Client: The target is the acyl dehydratase from Pseudonocardia, possibly just one domain of it, and the binder is a 90-residue minibinder.
Target sequence: MSDHPLVGDPLGPVGHRPDAVELFQYSAVLWNSHRIHYDADYTRDVAGHPAVVVPGPLQGTYLEQLLTGWARPGRLVELRYRNRASAYVDEELLAHGRVLEVGTDGRTVRCEVWLATADGRTTTTGEGTVELGWT
Starting binder: DKEESLKKILKKMQDLAKPIAKENGKNEAMYGFMKAKDLEKIREMIEELKKNDLDIEEFKEIFELLLPQSDFYDEDDDDNDFYFVIKSDD

Folding the sequences together gives this model.
């Protein structure tokens, strides 16, 4: 897949479906006490969301996993991403990408990436650069 | 015992989270920052939490009792002007 990549080559999709336990564990590990990520009653009644909100950084890890999985055994150089819409607990989130540029060394690859729900709502967009491994 | 094991896990979480939060607090730009190696450590900690098979309500109570009142990132995730960077070390 990552052997001799071409501009326009797709990455993914790769699916993720975080449940409430996983979201709480993620918030706990990062010392993130924002209640919209683990408190359903607060999220609905005070913050006005229909369900617990998936943290933006967790969504970013899904894009990172897409890139590192595609580049394997290569490595991530950099990923920049921005949240576009809320994602909610138990939603299926699909990570997608597309090769934008292949460096002259044939090993440095810049990709567009995005995360979307199964029904097509884009929640996160970004751009990542990976370095392919040949050894 | 179970309570001592949880305190050790929580201590490891604090040690991981504090440097990341400090690095982000230095940055007045509207973005979050994470090193790729720290992401690996985060995944390892999540796996350790999963192995303890914690009742989410029980862990939440302990977590809230032991935590200082500080967030890893500046505000909630529905702030669309905010962006994030994950970067490898050279």
């Amino acid at each position: 897949m990552s052997d001799h990549p071409l501009v326009g080559d797709p990455l993914g999709p790769v699916g993720h479906r975080p449940d409430a336990v996983e979201l709480f564990q993620y918030s706990a590990v990062l010392w993130n006490s924002h209640r919209i990520h683990y408190d359903a009653d607060y999220t609905r009644d005070v913050a006005g969301h229909p369900a617990v909100v998936v943290p933006g950084p967790l969504q970013g890890t899904y894009l990172e996993q897409l890139l590192t999985g595609w580049a394997r055994p290569g490595r991530l150089v950099e990923l920049r991403y921005r949240n576009r819409a809320s994602a909610y607990v138990d939603e299926e989130l699909l990570a997608h990408g597309r090769v934008l540029e292949v460096g002259t060394d044939g090993r440095t690859v810049r990709c567009e990436v995005w995360l979307a729900t199964a029904d097509g709502r884009t929640t996160t967009t970004g751009e990542g650069t990976v370095e392919l491994g040949w050894t | 015992d179970k309570e001592e094991s949880l305190k050790k896990i929580l201590k490891k979480m604090q040690d991981l989270a504090k440097p990341i939060a400090k690095e982000n607090g230095k940055n007045e730009a509207m973005y979050g920052f994470m090193k790729a190696k720290d992401l690996e450590k985060i995944r390892e900690m999540i796996e350790e939490l999963k192995k303890n098979d914690l009742d989410i309500e029980e862990f939440k109570e302990i977590f809230e009792l032991l935590l200082p009142q500080s967030d890893f990132y500046d505000e909630d995730d529905d702030d669309n002007d905010f962006y994030f960077v994950i970067k490898s070390d050279d």
What does the site look like?

Consultant: It has two parts. The target's helices and the loop beside them offer a greasy, aromatic surface: V21, F24, A28, V29, L30 and W31, with E64 and R35 adding charge. Next to it is a strand region, R75 to N83, where greasy L76, L79 and Y81 alternate with charged R80 and R82. The starting binder lays three helices on the first part and runs its tail along the second. Nobody has measured any binding here: the structures and the outcomes are both computed predictions.

Client: Trial 1 combines L16M, L39Y and L67E. Can I order that set without worrying about losing binding?

Consultant: No, predicted binding drops, so the starting design remains the best design so far. On the binder, L16 in helix 1 only brushes the target's V29, L39 in helix 2 sits against T61 and E64, and L67 in helix 3 covers W31. The model settles on no reliable placement for the variant, so there are no new contacts to compare. One plausible factor is L67E, which puts a negative charge where a greasy side chain met an aromatic one.

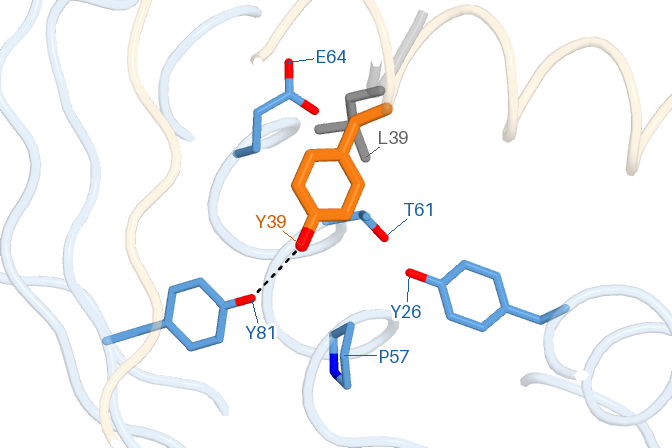
Close-up of L39Y, old side chain gray and new one orange, with the target's Y26, P57, T61, E64 and Y81 in blue. Only one of the repeated predictions is pictured each time, with dashes for its possible hydrogen bonds; some don't hold up in repeat predictions, and the text doesn't count them.

Client: Trial 2 pairs M13K with L49N. Should these substitutions be avoided?

Consultant: Yes, as a pair: binding is predicted to drop, and the best design so far is unchanged. M13, in helix 1, nestles against the target's A28, V29 and W31, while L49, in helix 2, touches Q25. With both replaced, the predicted pose is no longer dependable. Lysine's charge probably sits poorly among those nonpolar neighbors, though the trial can't separate it from L49N.

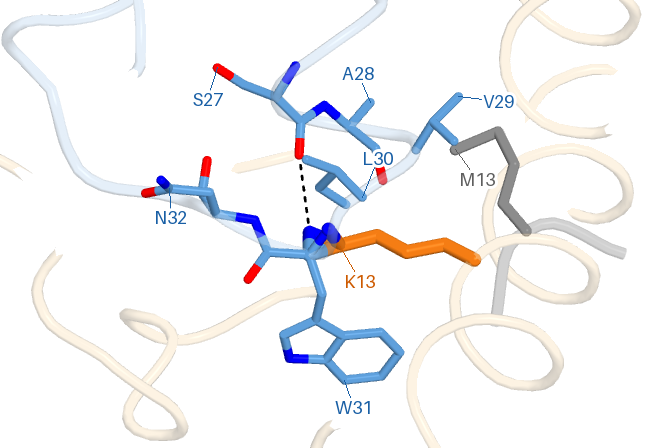
Close-up of M13K, with the target's S27, A28, V29, L30, W31 and N32.

Client: Trial 3 is F59M with D76T. True or false: this variant would outperform the best design so far in binding the target?

Consultant: False; the two are predicted to tie, and the earlier design is kept. In helix 3, F59 lies on the target's F24 and A28; M59 still meets F24 and adds V21 and Q25, but gives up A28. In the tail loop, D76 touches H34, whereas T76 only grazes N83. Methionine is also large and nonpolar, which may be why the helix position copes.

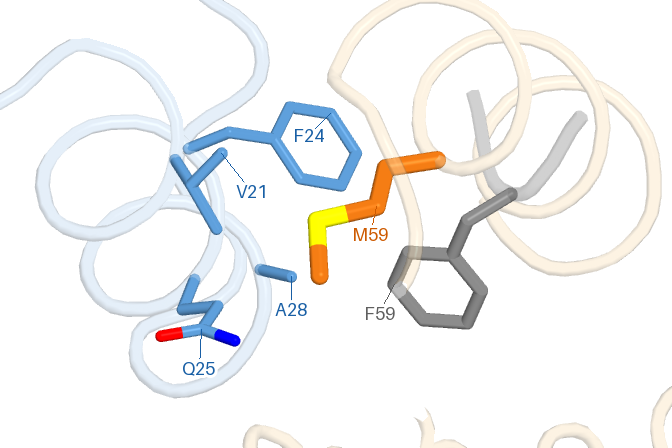
Close-up of F59M, with the target's V21, F24, Q25 and A28.

Client: Trial 4 is M45L plus N80Q. Does the variant gain or lose affinity compared with the best design so far?

Consultant: Neither; predicted affinity is about the same, and the design in hand stays. Binder residue 45, in helix 2, rests on the target's V29 as methionine and as leucine. Residue 80, in a loop, makes only light contact with N83 and R84, and glutamine adds an equally light touch on R82. Both swaps keep the character of the side chain, which likely explains the small effect.

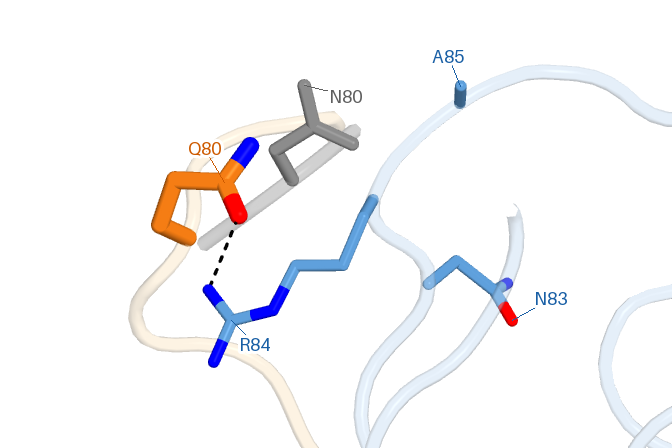
Close-up of N80Q, with the target's N83, R84 and A85.

Client: Trial 5 brings together Q14I, R43M and K60E. Can I order it without worrying about losing binding?

Consultant: No, binding is expected to drop, and the trio is not carried forward. Q14, in helix 1, covers the target's W31. R43, in helix 2, forms a salt bridge with the target's E64. K60, in helix 3, lies against F24 and Y38. The model can't place the variant with confidence. Methionine has no charge to offer E64, so losing that salt bridge may contribute, but the three changes aren't isolated.

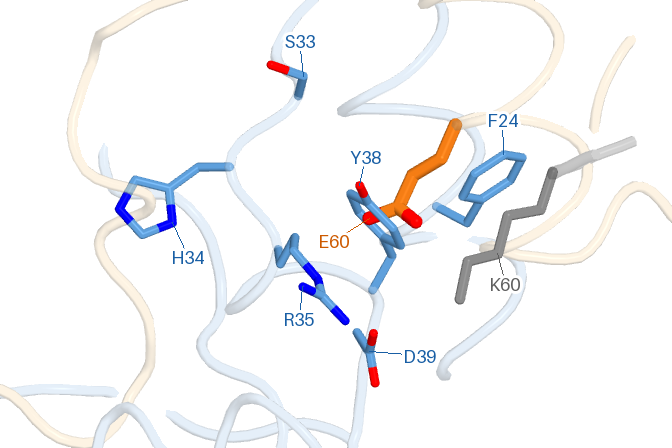
Close-up of K60E, the variant laid onto the earlier design's pose, with the target's F24, S33, H34, R35, Y38 and D39.

Client: Trial 6 makes three modest changes: F59Y, F82Y and I86L. Should they be avoided?

Consultant: Together, yes: predicted binding drops and the best design so far stands. F59 sits on the target's F24 and A28. F82, in the tail loop, lightly touches R82 and N83. I86, in the tail strand, fits against L76, L79 and Y81 while its backbone hydrogen-bonds with L79's. The variant has no trustworthy pose. The old contacts don't explain why such similar side chains fail as a set.

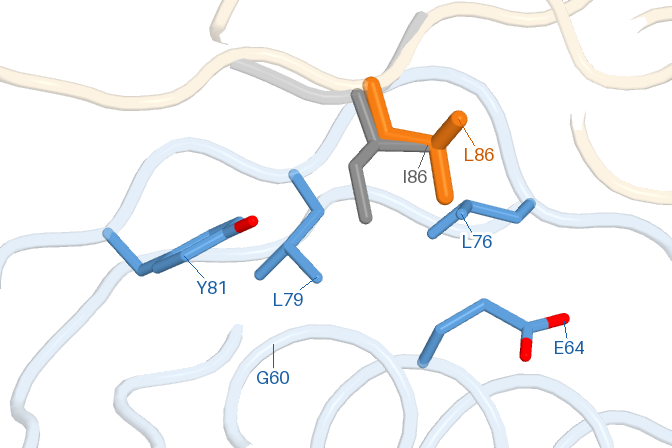
Close-up of I86L, with the target's G60, E64, L76, L79 and Y81.

Client: In trial 7, K60F comes with D71H. True or false: the variant would outperform the best design so far?

Consultant: False; it is predicted to underperform, so neither substitution is kept. K60 lies along the target's F24 and Y38, while D71, in the loop after helix 3, has no lasting contact with the target. Again the variant's placement is uncertain. Phenylalanine could suit two aromatic neighbors, yet it lacks lysine's positive charge, which may matter here. D71H remains a possible culprit too.

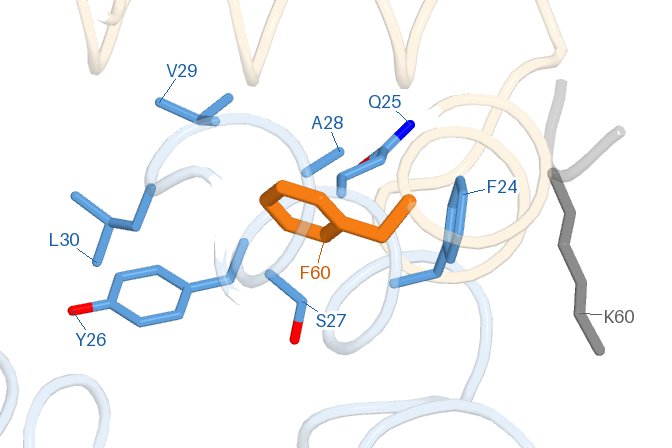
Close-up of K60F, the variant laid onto the earlier design's pose, with the target's F24, Q25, Y26, S27, A28, V29 and L30.

Client: Trial 8 is K50F and F84W. Does that gain or lose affinity for the target?

Consultant: It loses affinity, by prediction, and the best design so far is retained. K50, in helix 2, just grazes the target's Q25. F84, in the tail strand, lies on P57 and Y81 and shares a backbone hydrogen bond with Y81. No firm pose emerges for the variant. Tryptophan is bulkier than phenylalanine, so position 84 may lack the room, although K50F changed alongside it.

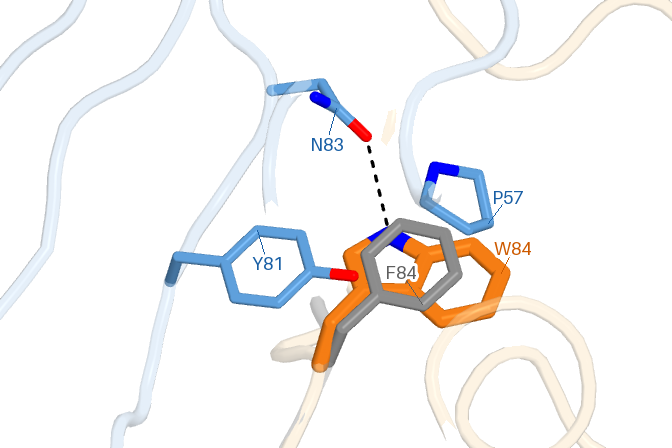
Close-up of F84W, with the target's P57, Y81 and N83.

Client: Trial 9 goes smaller at the same position: F84T, with D89P. Can I order that without worrying about losing binding?

Consultant: No, binding likely drops according to the model, and the pair is set aside. The starting contacts at 84 are those just described, to the target's P57 and Y81. D89, near the end of the tail, makes slight contact with R75. The variant's pose can't be relied on. Threonine is small and has no ring, so it probably covers P57 and Y81 less well; D89P may also play a part.

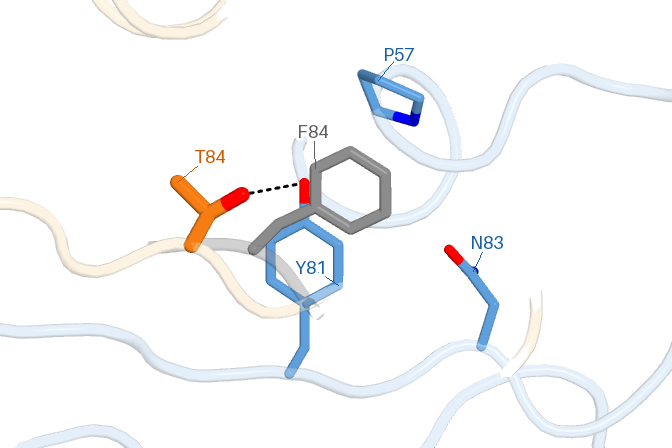
Close-up of F84T, with the target's P57, Y81 and N83.

Client: Trial 10 has F63L, F82L and I86F. Should this set be avoided?

Consultant: Yes, predicted binding drops, and the best design so far is still the starting one. F63, in helix 3, reaches the target's F24, A28 and W31. F82 has only its light touch on R82 and N83, and I86 occupies the greasy spot formed by L76, L79 and Y81. The model finds no convincing placement. Leucine at 63 is smaller and lacks the ring that met those aromatics, a likely but unisolated cause.

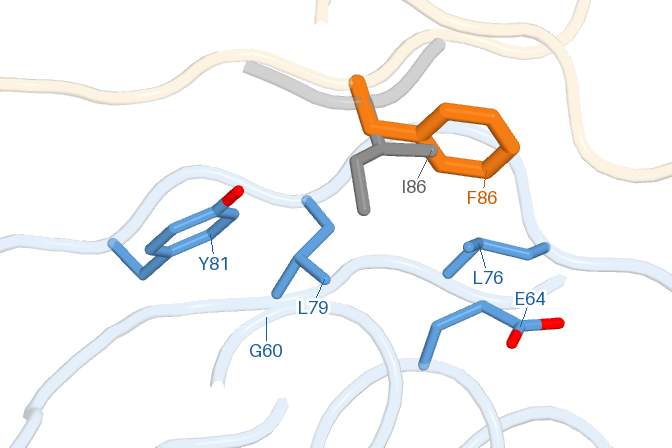
Close-up of I86F, with the target's G60, E64, L76, L79 and Y81.

Client: Trial 11 is L67V with F84Y. True or false: it would outperform the best design so far?

Consultant: True; it is predicted to bind better, and it becomes the best design so far. V67 keeps L67's contact with the target's W31 and adds S33. Y84 keeps everything F84 had: P57, Y81 and the backbone hydrogen bond. Elsewhere, S88 gains a hydrogen bond to R75, while Y83 loses one to R80. Tyrosine preserves the aromatic ring, which may be why 84 accepts it; which substitution brings the gain is unclear.

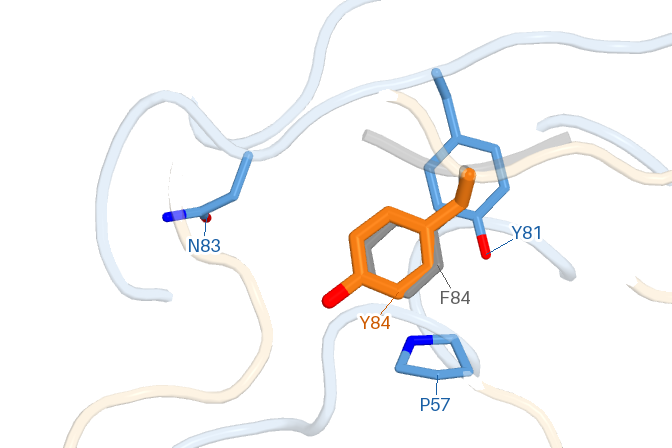
Close-up of F84Y, with the target's P57, Y81 and N83.

Client: Trial 12 builds on that with M30I and V67M. Does affinity rise or fall?

Consultant: It falls, by prediction, so V67 and M30 both stay. M30, in the loop between helices 1 and 2, barely meets the target's L30 and P57; I30 moves to N32 instead. At 67, methionine still covers W31 but loses S33. Methionine's longer side chain may fit less neatly there than valine, though M30I could share the blame.

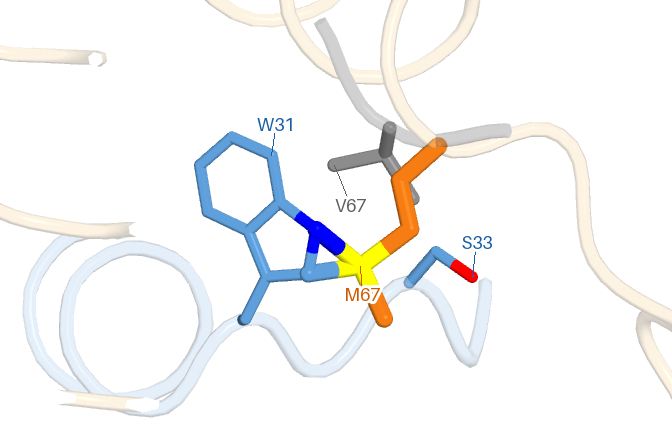
Close-up of V67M, with the target's W31 and S33.

Client: Trial 13 is L10F, D74L and Y83E. Can I order it without worrying about losing binding?

Consultant: Yes, binding is predicted to improve, and all three substitutions are carried forward. In helix 1, L10 only skimmed the target's W31, and F10 now rests firmly on it. In the tail loop, D74's backbone hydrogen bond to H34 disappears, and L74 finds no steady partner. Y83 touched Y81 and R82; E83 meets R80 and R82 and forms a salt bridge with R80. That pairing of opposite charges is a likely contributor, but the trial doesn't isolate it.

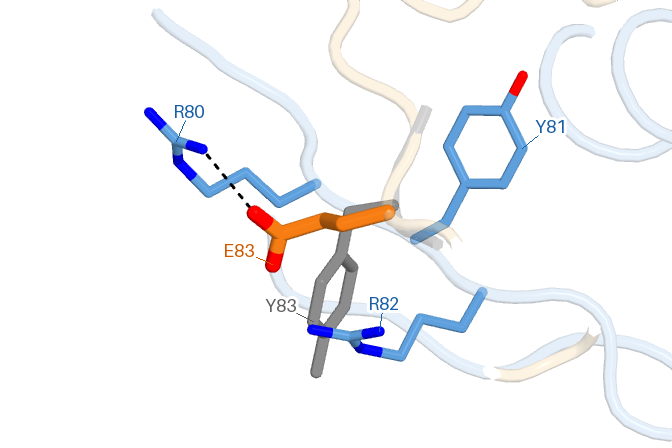
Close-up of Y83E, with the target's R80, Y81 and R82.

Client: Trial 14 tries L39M and S88A. Should they be avoided?

Consultant: Not necessarily; the prediction is neutral, and the best design so far keeps L39 and S88. M39 still touches the target's T61 but no longer E64. A88 loses the side-chain hydrogen bond to R75, yet holds its contact and its backbone hydrogen bond with V77. Since alanine can't replace that side-chain bond, the bond is probably not worth much on its own.

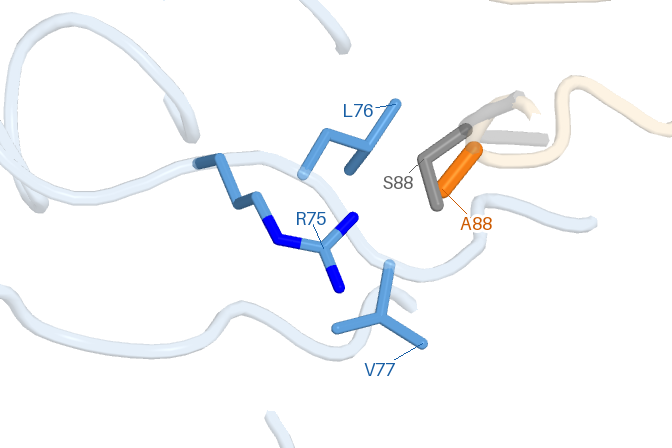
Close-up of S88A, with the target's R75, L76 and V77.

Client: Trial 15 introduces two charges, L66E and I86R. True or false: the variant would outperform the best design so far?

Consultant: False; it is predicted to do far worse, and nothing is carried over. L66, in helix 3, covers the target's W31. I86 sits against E64, L76, L79 and Y81, with its backbone bonded to L79's. The variant's pose is unreliable. Both substitutions replace a greasy side chain with a charged one in largely nonpolar surroundings, which probably costs a great deal, even with E64 close to residue 86.

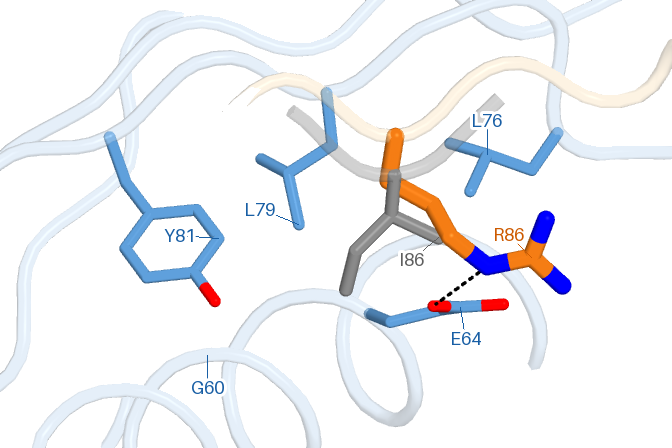
Close-up of I86R, with the target's G60, E64, L76, L79 and Y81.

Client: Trial 16 is K60S with F72Q. Does the variant gain or lose affinity?

Consultant: It loses a lot of affinity, by prediction, so K60 and F72 remain. K60 lies on the target's F24 and Y38, and its side chain hydrogen-bonds to Y38's backbone. F72, in the loop after helix 3, has no steady contact in this design. The variant can't be placed dependably. Serine is probably too short to do lysine's job, but F72Q may matter in ways the contacts don't show.

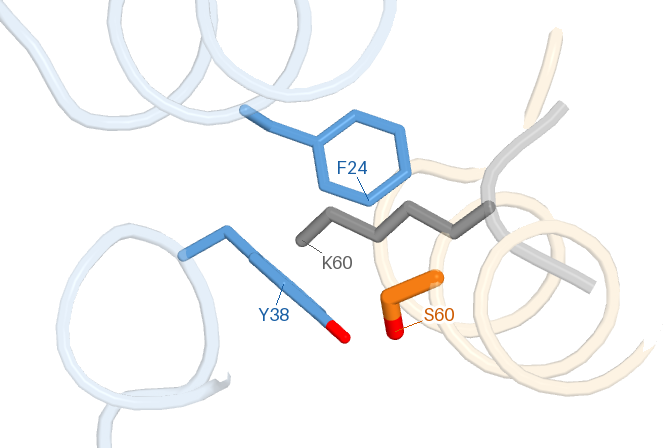
Close-up of K60S, with the target's F24 and Y38.

Client: Trial 17 swaps polarity both ways, Q14L and F59Q. Can I order it without worrying about losing binding?

Consultant: Yes, binding is predicted to improve by a large margin, and both substitutions are kept. L14 still covers the target's W31, and Q59 still touches F24. Around them, F10 now reaches F24, M30 meets N32, and S70 hydrogen-bonds to W31, while Q69 lets go of R35. Nonpolar leucine may suit W31 better than glutamine did. Still, the direct contacts hardly change, so they don't account for so large a gain.

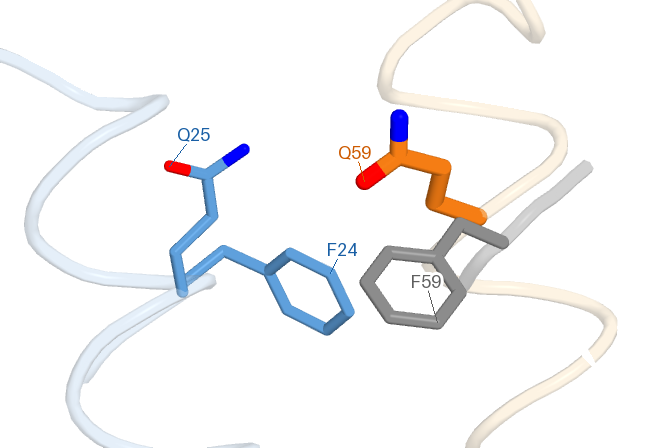
Close-up of F59Q, with the target's F24 and Q25.

Client: So which design is the overall best?

Consultant: The one from trial 17, predicted to be far better than the start. It carries L10F, Q14L, F59Q, L67V, D74L, Y83E and F84Y.
Final binder: DKEESLKKIFKKMLDLAKPIAKENGKNEAMYGFMKAKDLEKIREMIEELKKNDLDIEEQKEIFELLVPQSDFYLEDDDDNDFEYVIKSDD

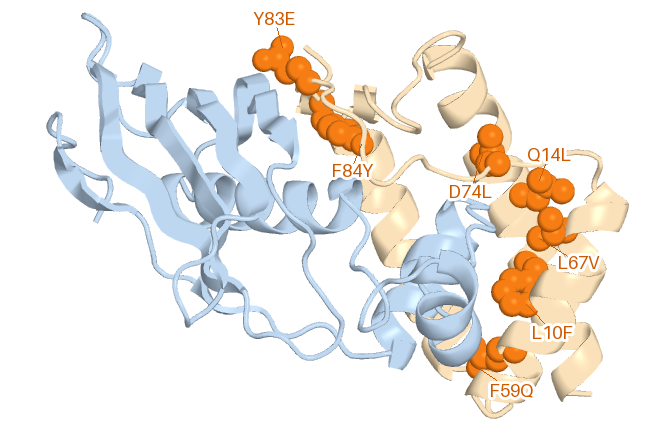
The whole final complex, target pale blue and binder pale orange, with the side chains that differ from the start as orange spheres.

Client: What does this target want from a binder?

Consultant: The predictions favor a greasy helical face over the target's W31 and its neighbors. In the final design F10, M13, L14, F63, L66 and V67 supply it. Keep charge out: M13K, L66E and L67E all appear in losing sets. Leucine works at 67 too, but valine is in the better design. Position 59 is more forgiving, since phenylalanine, methionine and glutamine all appear in competitive designs.

Two charged residues look worth keeping. R43 pairs with the target's E64, and its one replacement, methionine, came in a losing trio. K60 lies by F24 and Y38, and glutamate, phenylalanine and serine there all came in losing sets. Each had company, so the case is suggestive rather than proven.

Along the strands, the tail wants an aromatic side chain of the right size at 84, where phenylalanine and tyrosine do well and tryptophan and threonine came with losses. It wants isoleucine at 86, as leucine, phenylalanine and arginine all featured in losing sets. Glutamate at 83 suits R80 and R82. At 88, serine and alanine look interchangeable, provided the backbone bond to V77 stays.

What to avoid, then, is charge on the greasy surfaces, and changes at 60 or 86 without a test of each substitution alone.